Recognition of a protein kinase domain by a helical minibinder

The target was a protein kinase domain-containing protein from Bilateria, and the sequence used may represent only one domain of it. Its binding site spanned helices and loops, combining exposed hydrophobic side chains with several glutamates and an arginine-bearing segment. Effects on binding were predicted by computation, as were the structures, and nothing was measured experimentally.

Target sequence: MEFKQETFEDDYEAGDQIGSGQFAVVRKCRHRESGVEYAAKFIRKRRTKASRRGVPPEGIQREVAVLMHLNHSNIVKLHDVYENKTDVIVVLELVSGGELFLYLAEREKVSEAEAVVFLRQILEGVCEMHEKNIAHLDLKPENLMLLDSNSTRLKIIDFGLSRKFVSGEEVKEMMGTPEFVESEPLFMIASIILGYSQRKLNKWRLADIPTSASRISSLSLLIDAGRRH

Starting binder, 88 residues: GPEERIRELREGIDELERIVDRKTRRGELSPEEAREFRMELRFFDKLYNSTEDEYEEYRESGSEEDRLRLLAYIKLLSFQQREMFRDL

A model of the two together, with the target as the first chain:
Amino acid sequence: MEFKQETFEDDYEAGDQIGSGQFAVVRKCRHRESGVEYAAKFIRKRRTKASRRGVPPEGIQREVAVLMHLNHSNIVKLHDVYENKTDVIVVLELVSGGELFLYLAEREKVSEAEAVVFLRQILEGVCEMHEKNIAHLDLKPENLMLLDSNSTRLKIIDFGLSRKFVSGEEVKEMMGTPEFVESEPLFMIASIILGYSQRKLNKWRLADIPTSASRISSLSLLIDAGRRH
Amino acid sequence: GPEERIRELREGIDELERIVDRKTRRGELSPEEAREFRMELRFFDKLYNSTEDEYEEYRESGSEEDRLRLLAYIKLLSFQQREMFRDL
């Protein structure tokens, strides 16, 4: 795929920095023609194959390609991509409400009903990825963000490690399907959101469907239970 | 400080491991119960590693975001340990 070679600043007015990572900074920006606000992720390109500075071009291409395949209300949307001599600039849906993990940490109690609202959204976004044979591979609380400070709308972000699986092939010795490789991270996220020990979380699913037994099977049943609510 | 809190979390995991081992030897836990507790302890090890990683990020950055995230990890692992101590 080809990135726009035009100057990003011709189309967008860049604003304040709202985030940063090892080889990336994120700035708020506004599309000049429409006035719509976005997030612009400036990813530093690796200049030489031997350099440890910046992201290899193939990694940047992979992240963009994955985001282009995904279209779901619980997954951050790709809007545009620019490239200059030093950076690839990825224009993304603005997600500004902060990490769900920090939201939950500030509260003493989250009801099961409130927790299910968040958990269902996470599972719906993950189901979209897995239906397209894509694994996020970095599912963790930090990558679950609230759309804005007044919303319970949740977005899965940061697809920098994501991979599209090919049926019947190994993916870095991981084996199997996206559902299998992501079951443990999802179970950990569910434990955090519900505030349950792993033993309680297992029994919680058994109370709803008393014949369920395996941890992988229990996670599938948790997904099904979240969907029905 | 946070370093002391993190050290206490490691000590708590180690104590829980000792309790599980002792109760297993005494026949106070079934093989299935012992397996479940040991799986949970592996989860605690992963949370502990995440807590250490976040501590290093906070030390490097000094940012309020990293501090809050570190405290959230500490709170989570503390809660998980207390639940297991109660259940044993």
């Amino acid at each position: 795929m080809e990135f726009k070679q035009e100057t990003f600043e011709d189309d967008y007015e860049a604003g304040d920095q709202i985030g940063s990572g090892q080889f990336a900074v994120v700035r708020k920006c506004r599309h000049r023609e429409s006035g719509v606000e976005y997030a612009a992720k400036f990813i530093r390109k690796r200049r030489t194959k031997a350099s440890r500075r910046g992201v290899p071009p193939e990694g940047i291409q992979r992240e963009v390609a994955v985001l282009m395949h995904l279209n779901h209300s619980n997954i951050v949307k790709l809007h545009d991509v620019y490239e200059n001599k030093t950076d690839v600039i990825v224009v993304l849906e603005l997600v500004s409400g902060g990490e769900l993990f920090l939201y939950l940490a500030e509260r003493e109690k989250v009801s099961e009903a409130e927790a299910v609202v968040f958990l269902r959204q996470i599972l719906e976004g993950v189901c979209e990825m897995h239906e397209k044979n894509i694994a996020h591979l970095d599912l963790k609380p930090e990558n679950l963000m609230l759309l804005d400070s007044n919303s319970t709308r949740l977005k899965i972000i940061d697809f920098g490690l994501s991979r599209k699986f090919v049926s019947g092939e190994e993916v870095k010795e991981m084996m199997g399907t996206p559902e299998f490789v992501e079951s443990e991270p999802l179970f950990m996220i569910a434990s955090i959101i519900l505030g349950y020990s792993q033993r309680k979380l297992n029994k919680w699913r058994l109370a709803d469907i008393p014949t369920s037994a395996s941890r992988i099977s229990s996670l599938s049943l948790l997904i099904d239970a979240g969907r029905r609510h | 400080g946070p370093e002391e809190r993190i050290r206490e979390l490691r000590e708590g995991i180690d104590e829980l491991e000792r309790i599980v081992d002792r109760k297993t030897r005494r026949g106070e836990l079934s093989p299935e119960e012992a397996r479940e507790f040991r799986m949970e302890l592996r989860f605690f090890d992963k949370l502990y590693n995440s807590t250490e990683d976040e501590y290093e990020e906070y030390r490097e950055s000094g940012s309020e975001e990293d501090r809050l995230r570190l405290l959230a990890y500490i709170k989570l692992l503390s809660f998980q340990q207390r639940e297991m101590f109660r259940d044993l």

The binder met the site with its second and third helices. From helix 3, Arg69, Ala72 and Tyr73 gathered around target Phe101, with Arg69 also forming a salt bridge to target Glu99 and Tyr73 a hydrogen bond to target Glu142. Further along, binder Leu76 rested on target Ile192, and binder Asp87 paired with target Arg199. From helix 2, Phe37 and Glu40 lay against the same arginine, Phe43 covered target Met188 and Gln198, and Lys46 paired with target Glu184. Each subsequent design was made by editing the incumbent, the best binder up to that point.

The first design carried p.Leu68Arg + p.Phe79Arg + p.Asp87Glu, all in helix 3, and the modelled interface improved. Leu68 had only grazed target Leu102, whereas Arg68 lay against it and formed a salt bridge with target Glu106. Arginine suits such a boundary because its aliphatic stem can cover a nonpolar neighbour while its tip reaches an acid. Arg79 touched target Gly195 more lightly than phenylalanine had, and Glu87 kept the bridge to target Arg199. The new ion pair was a plausible contributor, although no edit was isolated. This design became the incumbent.

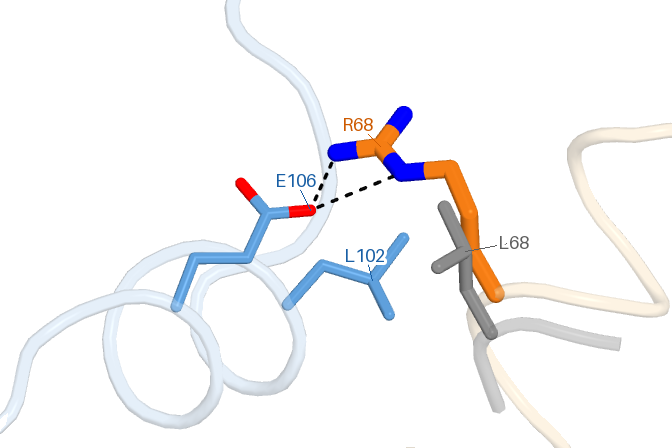
The p.Leu68Arg edit, with the old side chain in gray, the new one in orange, and target Leu102 and Glu106 in blue. Each close-up shows one of several predicted models, with close polar atoms joined by dashes; only those that persist from model to model count as bonds in the text.

With p.Met39Ile + p.Arg68Gln + p.Gln80Phe, the modelled interface deteriorated sharply, and the edits were dropped. In the incumbent, Met39 of helix 2 had brushed target Gln198 and Arg227, and Gln80 of helix 3 had skimmed target Ser191, Tyr196 and Ser197. The variant could not be placed reliably, so its contacts were unknown. Neutral Gln68 could not have kept the salt bridge to target Glu106, but the blame could not be assigned to any one edit.

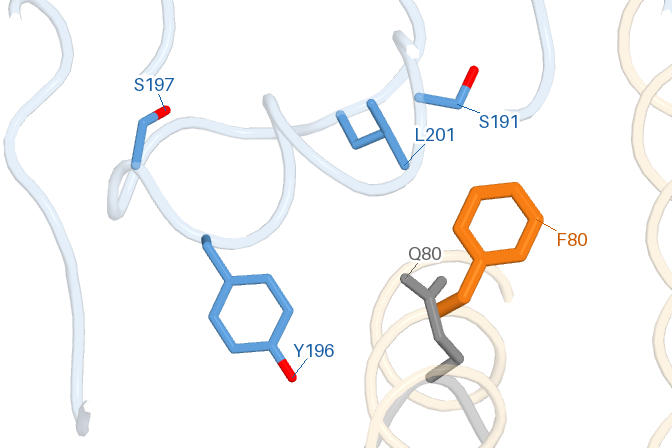
The p.Gln80Phe edit beside target Ser191, Tyr196, Ser197 and Leu201.

The single helix 3 edit p.Tyr73Asn caused a large deterioration of the modelled interface and was not kept. Tyrosine had pressed against target Phe101 and Glu142 and hydrogen-bonded to the latter, while with asparagine no dependable binding arrangement emerged. Asparagine is short and polar, which suggested that this position needed the reach and surface of a large ring.

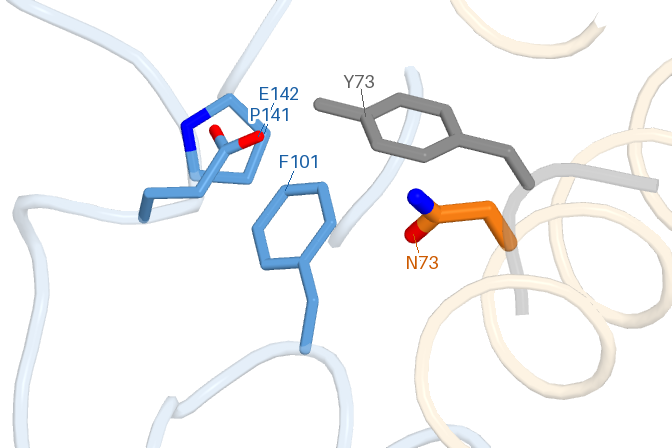
The p.Tyr73Asn edit with target Phe101, Pro141 and Glu142.

Under p.Glu36Lys + p.Glu40Asp + p.Leu76Val, the modelled interface deteriorated. Both helix 2 glutamates had engaged target Arg199, Glu40 through a salt bridge, and neither replacement held a steady contact. Reversing one charge and shortening the other side chain probably made this face a poorer partner for arginine. In helix 3, the smaller Val76 kept target Phe101 but exchanged target Ile192 for Ala105. The binder shifted, separating its Phe37 from target Arg199 and its Phe43 from target Gln198. The incumbent stood.

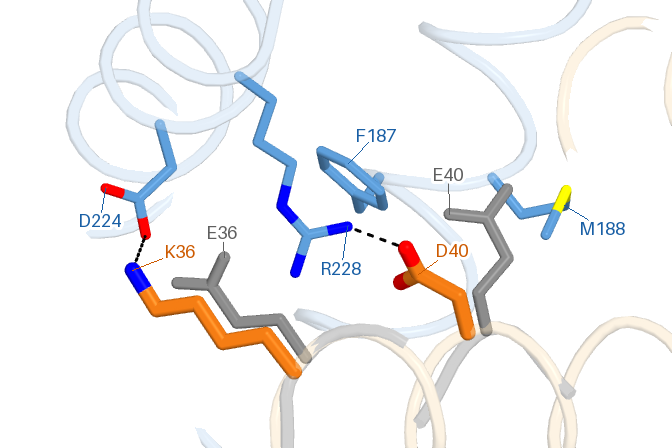
The p.Glu40Asp and p.Glu36Lys edits, with the old binder laid onto the new pose, near target Phe187, Met188, Asp224 and Arg228.

The next design combined p.Arg42Gln + p.Ala72Leu + p.Lys75Tyr, and its modelled interface deteriorated severely. Arg42 of helix 2 had made only glancing contact with target His229. In helix 3, Ala72 had sat against target Phe101, and Lys75 had donated a hydrogen bond to the backbone of target Ala105. Bulkier residues may have crowded this close approach, but without a trustworthy model of the complex that remained conjecture. None of the edits was retained.

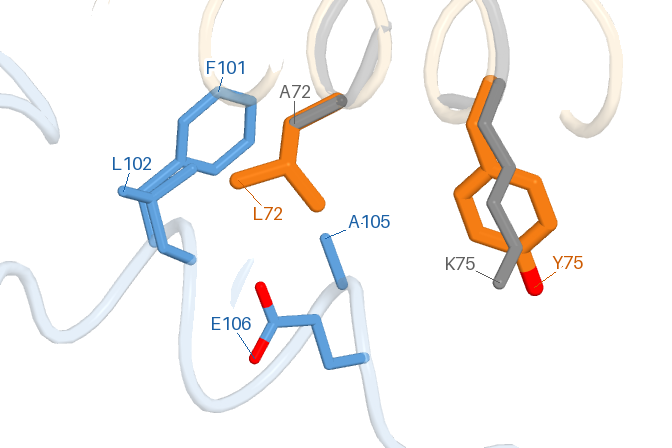
The p.Ala72Leu and p.Lys75Tyr edits, laid onto the earlier design's pose, with target Phe101, Leu102, Ala105 and Glu106.

The edit p.Tyr73Trp left the modelled interface essentially unchanged. Tryptophan gave up the hydrogen bond to target Glu142, stayed on target Phe101 and extended to target Pro141 and Ile192, while binder Arg69 and Ala72 came away from Phe101. Wider nonpolar coverage apparently offset the losses, implying that the hydrogen bond was replaceable. The incumbent kept its tyrosine.

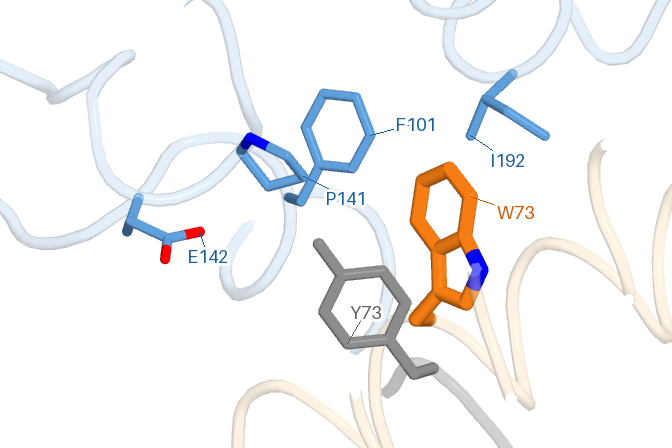
The p.Tyr73Trp edit among target Phe101, Pro141, Glu142 and Ile192.

After p.Glu40Asp + p.Leu47Glu + p.Met84Glu, the modelled interface deteriorated greatly, and the incumbent remained. In helix 2, Glu40 had reached target Ser197 and Arg199, and Leu47 had lain on target Met188. Met84 of helix 3 had scarcely met target Arg199. The variant's position on the target was uncertain. A carboxylate facing methionine and a shorter acid facing arginine were both plausible costs, but their effects could not be separated.

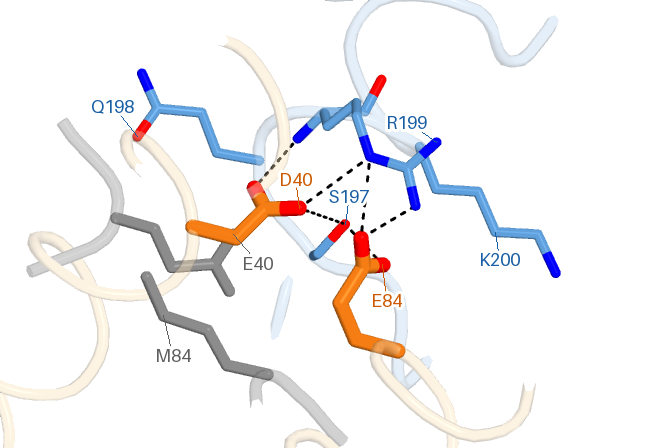
The p.Glu40Asp and p.Met84Glu edits with target Ser197, Gln198, Arg199 and Lys200.

The helix 3 combination p.Tyr73His + p.Arg79Met + p.Gln80Asn brought a steep deterioration of the modelled interface and was set aside. No reliable complex was obtained. Arg79 and Gln80 had touched the target only lightly, so suspicion fell on the smaller, more polar ring opposite target Phe101. That reading agreed with the asparagine result at position 73, though histidine was not tested alone.

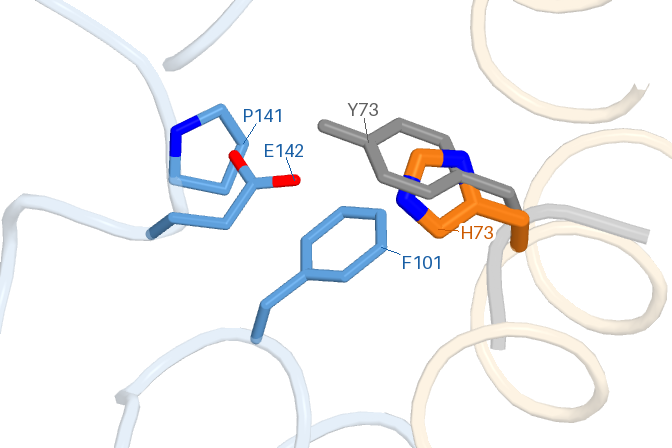
The p.Tyr73His edit with target Phe101, Pro141 and Glu142.

When p.Phe43Tyr + p.Leu47Phe + p.Glu87Trp were introduced, the modelled interface deteriorated. Tyr43 stayed on target Met188 but left Gln198 for Glu184 and Pro185, and Phe47 spread beyond target Met188 to Pro141, Ile189 and Ile192. Trp87 lay against target Ser197 and Lys200, with a backbone hydrogen bond to Arg199 in place of the salt bridge. The binder moved, and its Lys46 parted from target Glu184. The added aromatic surface seemingly did not repay the lost ion pairs, and the edits were discarded.

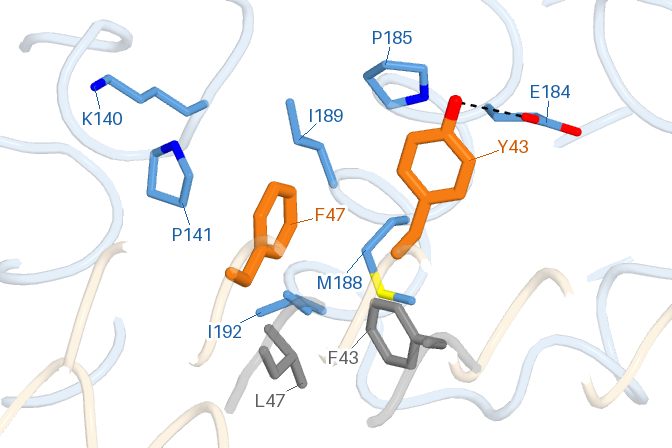
The p.Phe43Tyr and p.Leu47Phe edits with target Lys140, Pro141, Glu184, Pro185, Met188, Ile189 and Ile192.

With p.Gly12Asn, in helix 1, the modelled interface stayed much as it was. Neither residue made lasting contact with the target, consistent with a position outside the binding face. The incumbent was not replaced.

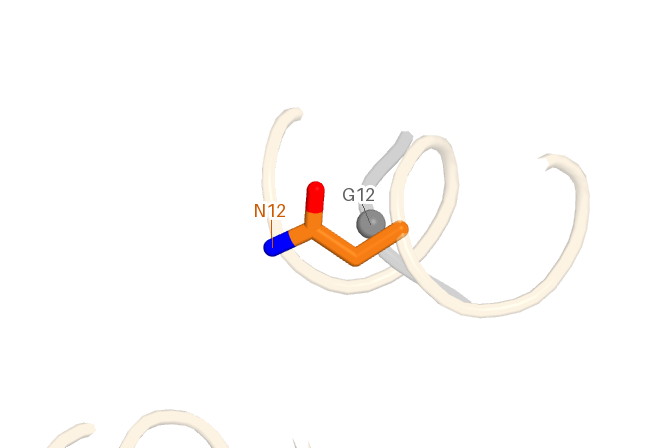
The p.Gly12Asn edit, with no target residue near enough to be drawn.

The helix 2 edit p.Phe37Leu made the modelled interface deteriorate and was rejected. Phenylalanine had lain against target Arg199, which leucine hardly reached. An aromatic face can offer arginine both flat packing and cation–π attraction, and their loss was a likely cause. Contacts also rearranged along helix 3, where Arg68 left target Leu102, and Arg69 and Ala72 left target Phe101.

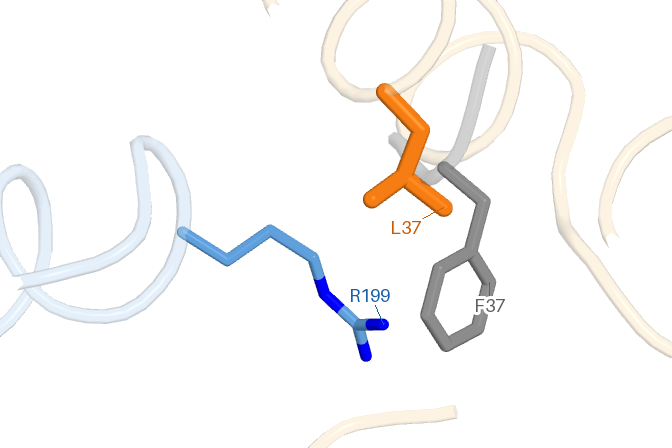
The p.Phe37Leu edit beside target Arg199.

Made on its own, p.Gln80Phe improved the modelled interface and gave a new incumbent. Glutamine had merely skirted target Ser191, Tyr196 and Ser197, whereas the ring settled on target Gly195. Glycine leaves its backbone exposed, and a flat side chain probably fitted that surface well, even though binder Glu40 lost its packing against target Ser197 and binder Leu76 against target Phe101. The earlier deterioration involving Phe80 therefore seemed to stem from its companion edits or from the combination.

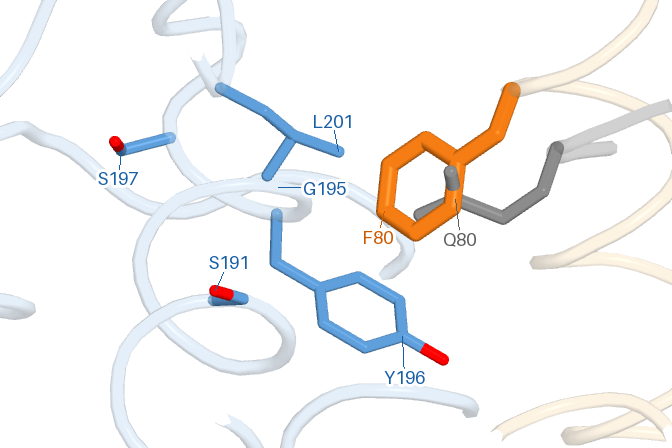
The p.Gln80Phe edit with target Ser191, Gly195, Tyr196, Ser197 and Leu201.

The design bearing p.Glu56Arg + p.Glu65Leu + p.Tyr73Trp showed an improved modelled interface and became the incumbent. Position 56, in helix 2, had no stable target contact before or after. In helix 3, Glu65 had placed a negative charge near target Glu99, while neutral Leu65 lightly touched target Glu99 and Leu102. Trp73 again traded the hydrogen bond for contact across target Phe101, Pro141 and Ile192. Because tryptophan alone had made little difference in an earlier incumbent, relief of charge repulsion was an attractive explanation, although the edits may have acted together.

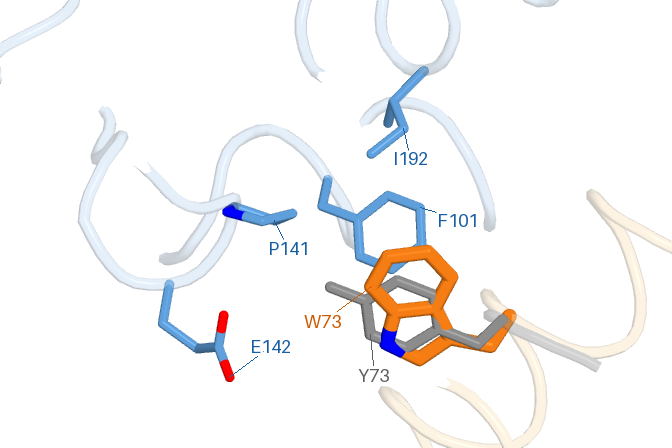
The p.Tyr73Trp edit with target Phe101, Pro141, Glu142 and Ile192.

Following p.Arg68Tyr + p.Lys75Leu + p.Arg79Ser, the modelled interface deteriorated drastically, and the incumbent held. These basic residues of helix 3 had supplied, respectively, the salt bridge to target Glu106 and hydrogen bonds to the backbones of target Ala105 and Gly195. The variant had no convincing placement, perhaps because these long, charged donors were all removed at once.

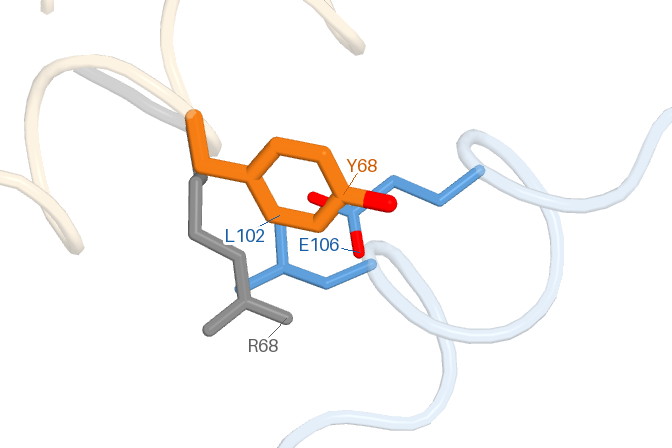
The p.Arg68Tyr edit, laid onto the earlier design's pose, with target Leu102 and Glu106.

The edit p.Phe43Arg led to a deterioration of the modelled interface and was not adopted. Phenylalanine had covered target Met188, Ser191 and Gln198. Arginine kept Met188, exchanged Ser191 for Phe187 and hydrogen-bonded to Gln198. However, binder Glu40 lost its hydrogen bond to target Ser197 and its packing against Arg199, and binder Lys46 lost its bridge to target Glu184. The new hydrogen bond apparently did not compensate for this disturbance along helix 2.

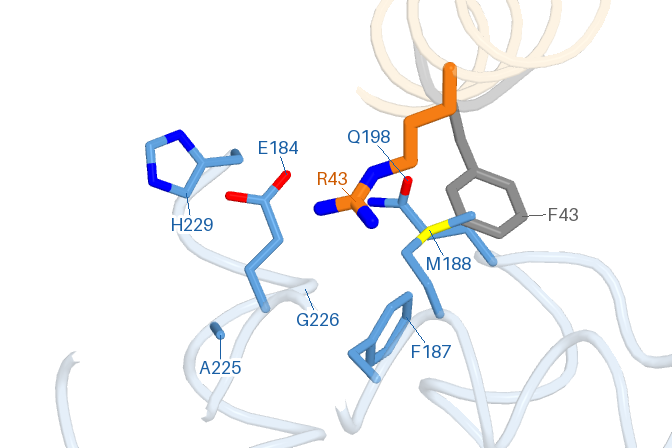
The p.Phe43Arg edit with target Glu184, Phe187, Met188, Gln198, Ala225, Gly226 and His229.

The best design overall carried p.Glu56Arg + p.Glu65Leu + p.Leu68Arg + p.Tyr73Trp + p.Phe79Arg + p.Gln80Phe + p.Asp87Glu. Its modelled interface was greatly improved over the start and was predicted with confidence.

Final binder: GPEERIRELREGIDELERIVDRKTRRGELSPEEAREFRMELRFFDKLYNSTEDEYREYRESGSELDRRRLLAWIKLLSRFQREMFREL

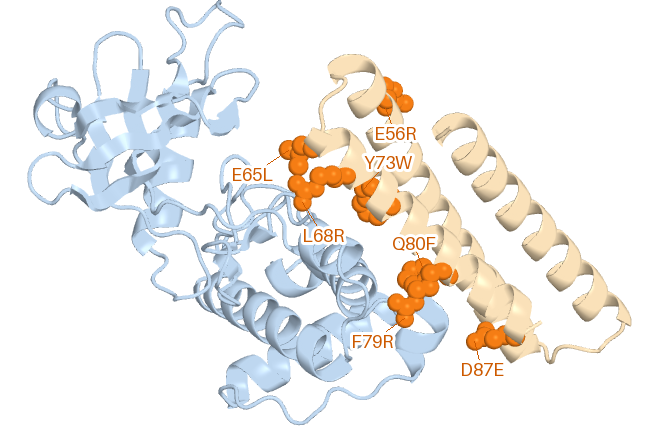
The whole final complex, with the target in pale blue, the binder in pale orange, and side chains that differ from the start as orange spheres.

The predictions favored aromatic packing supported by matched charges. On binder helix 3, this meant tyrosine or tryptophan at position 73 against target Phe101, and phenylalanine at 80 over target Gly195. On helix 2, it meant phenylalanine at 37 against target Arg199 and at 43 against target Met188. Single edits supported each of these preferences. Less directly, combined edits favored keeping binder Ala72 small and binder Leu47 and Leu76 as leucines, with glutamates at 36, 40 and 87 around target Arg199. The favored models also had basic side chains at binder positions 46, 68 and 69, facing target Glu184, Glu106 and Glu99, and at 75 and 79, reaching the target backbone. The predictions disfavored a small polar residue at 73, leucine at 37 and arginine at 43, and, more tentatively, acids at 47 or 65, a shortened acid at 40, and added bulk at the expense of salt bridges.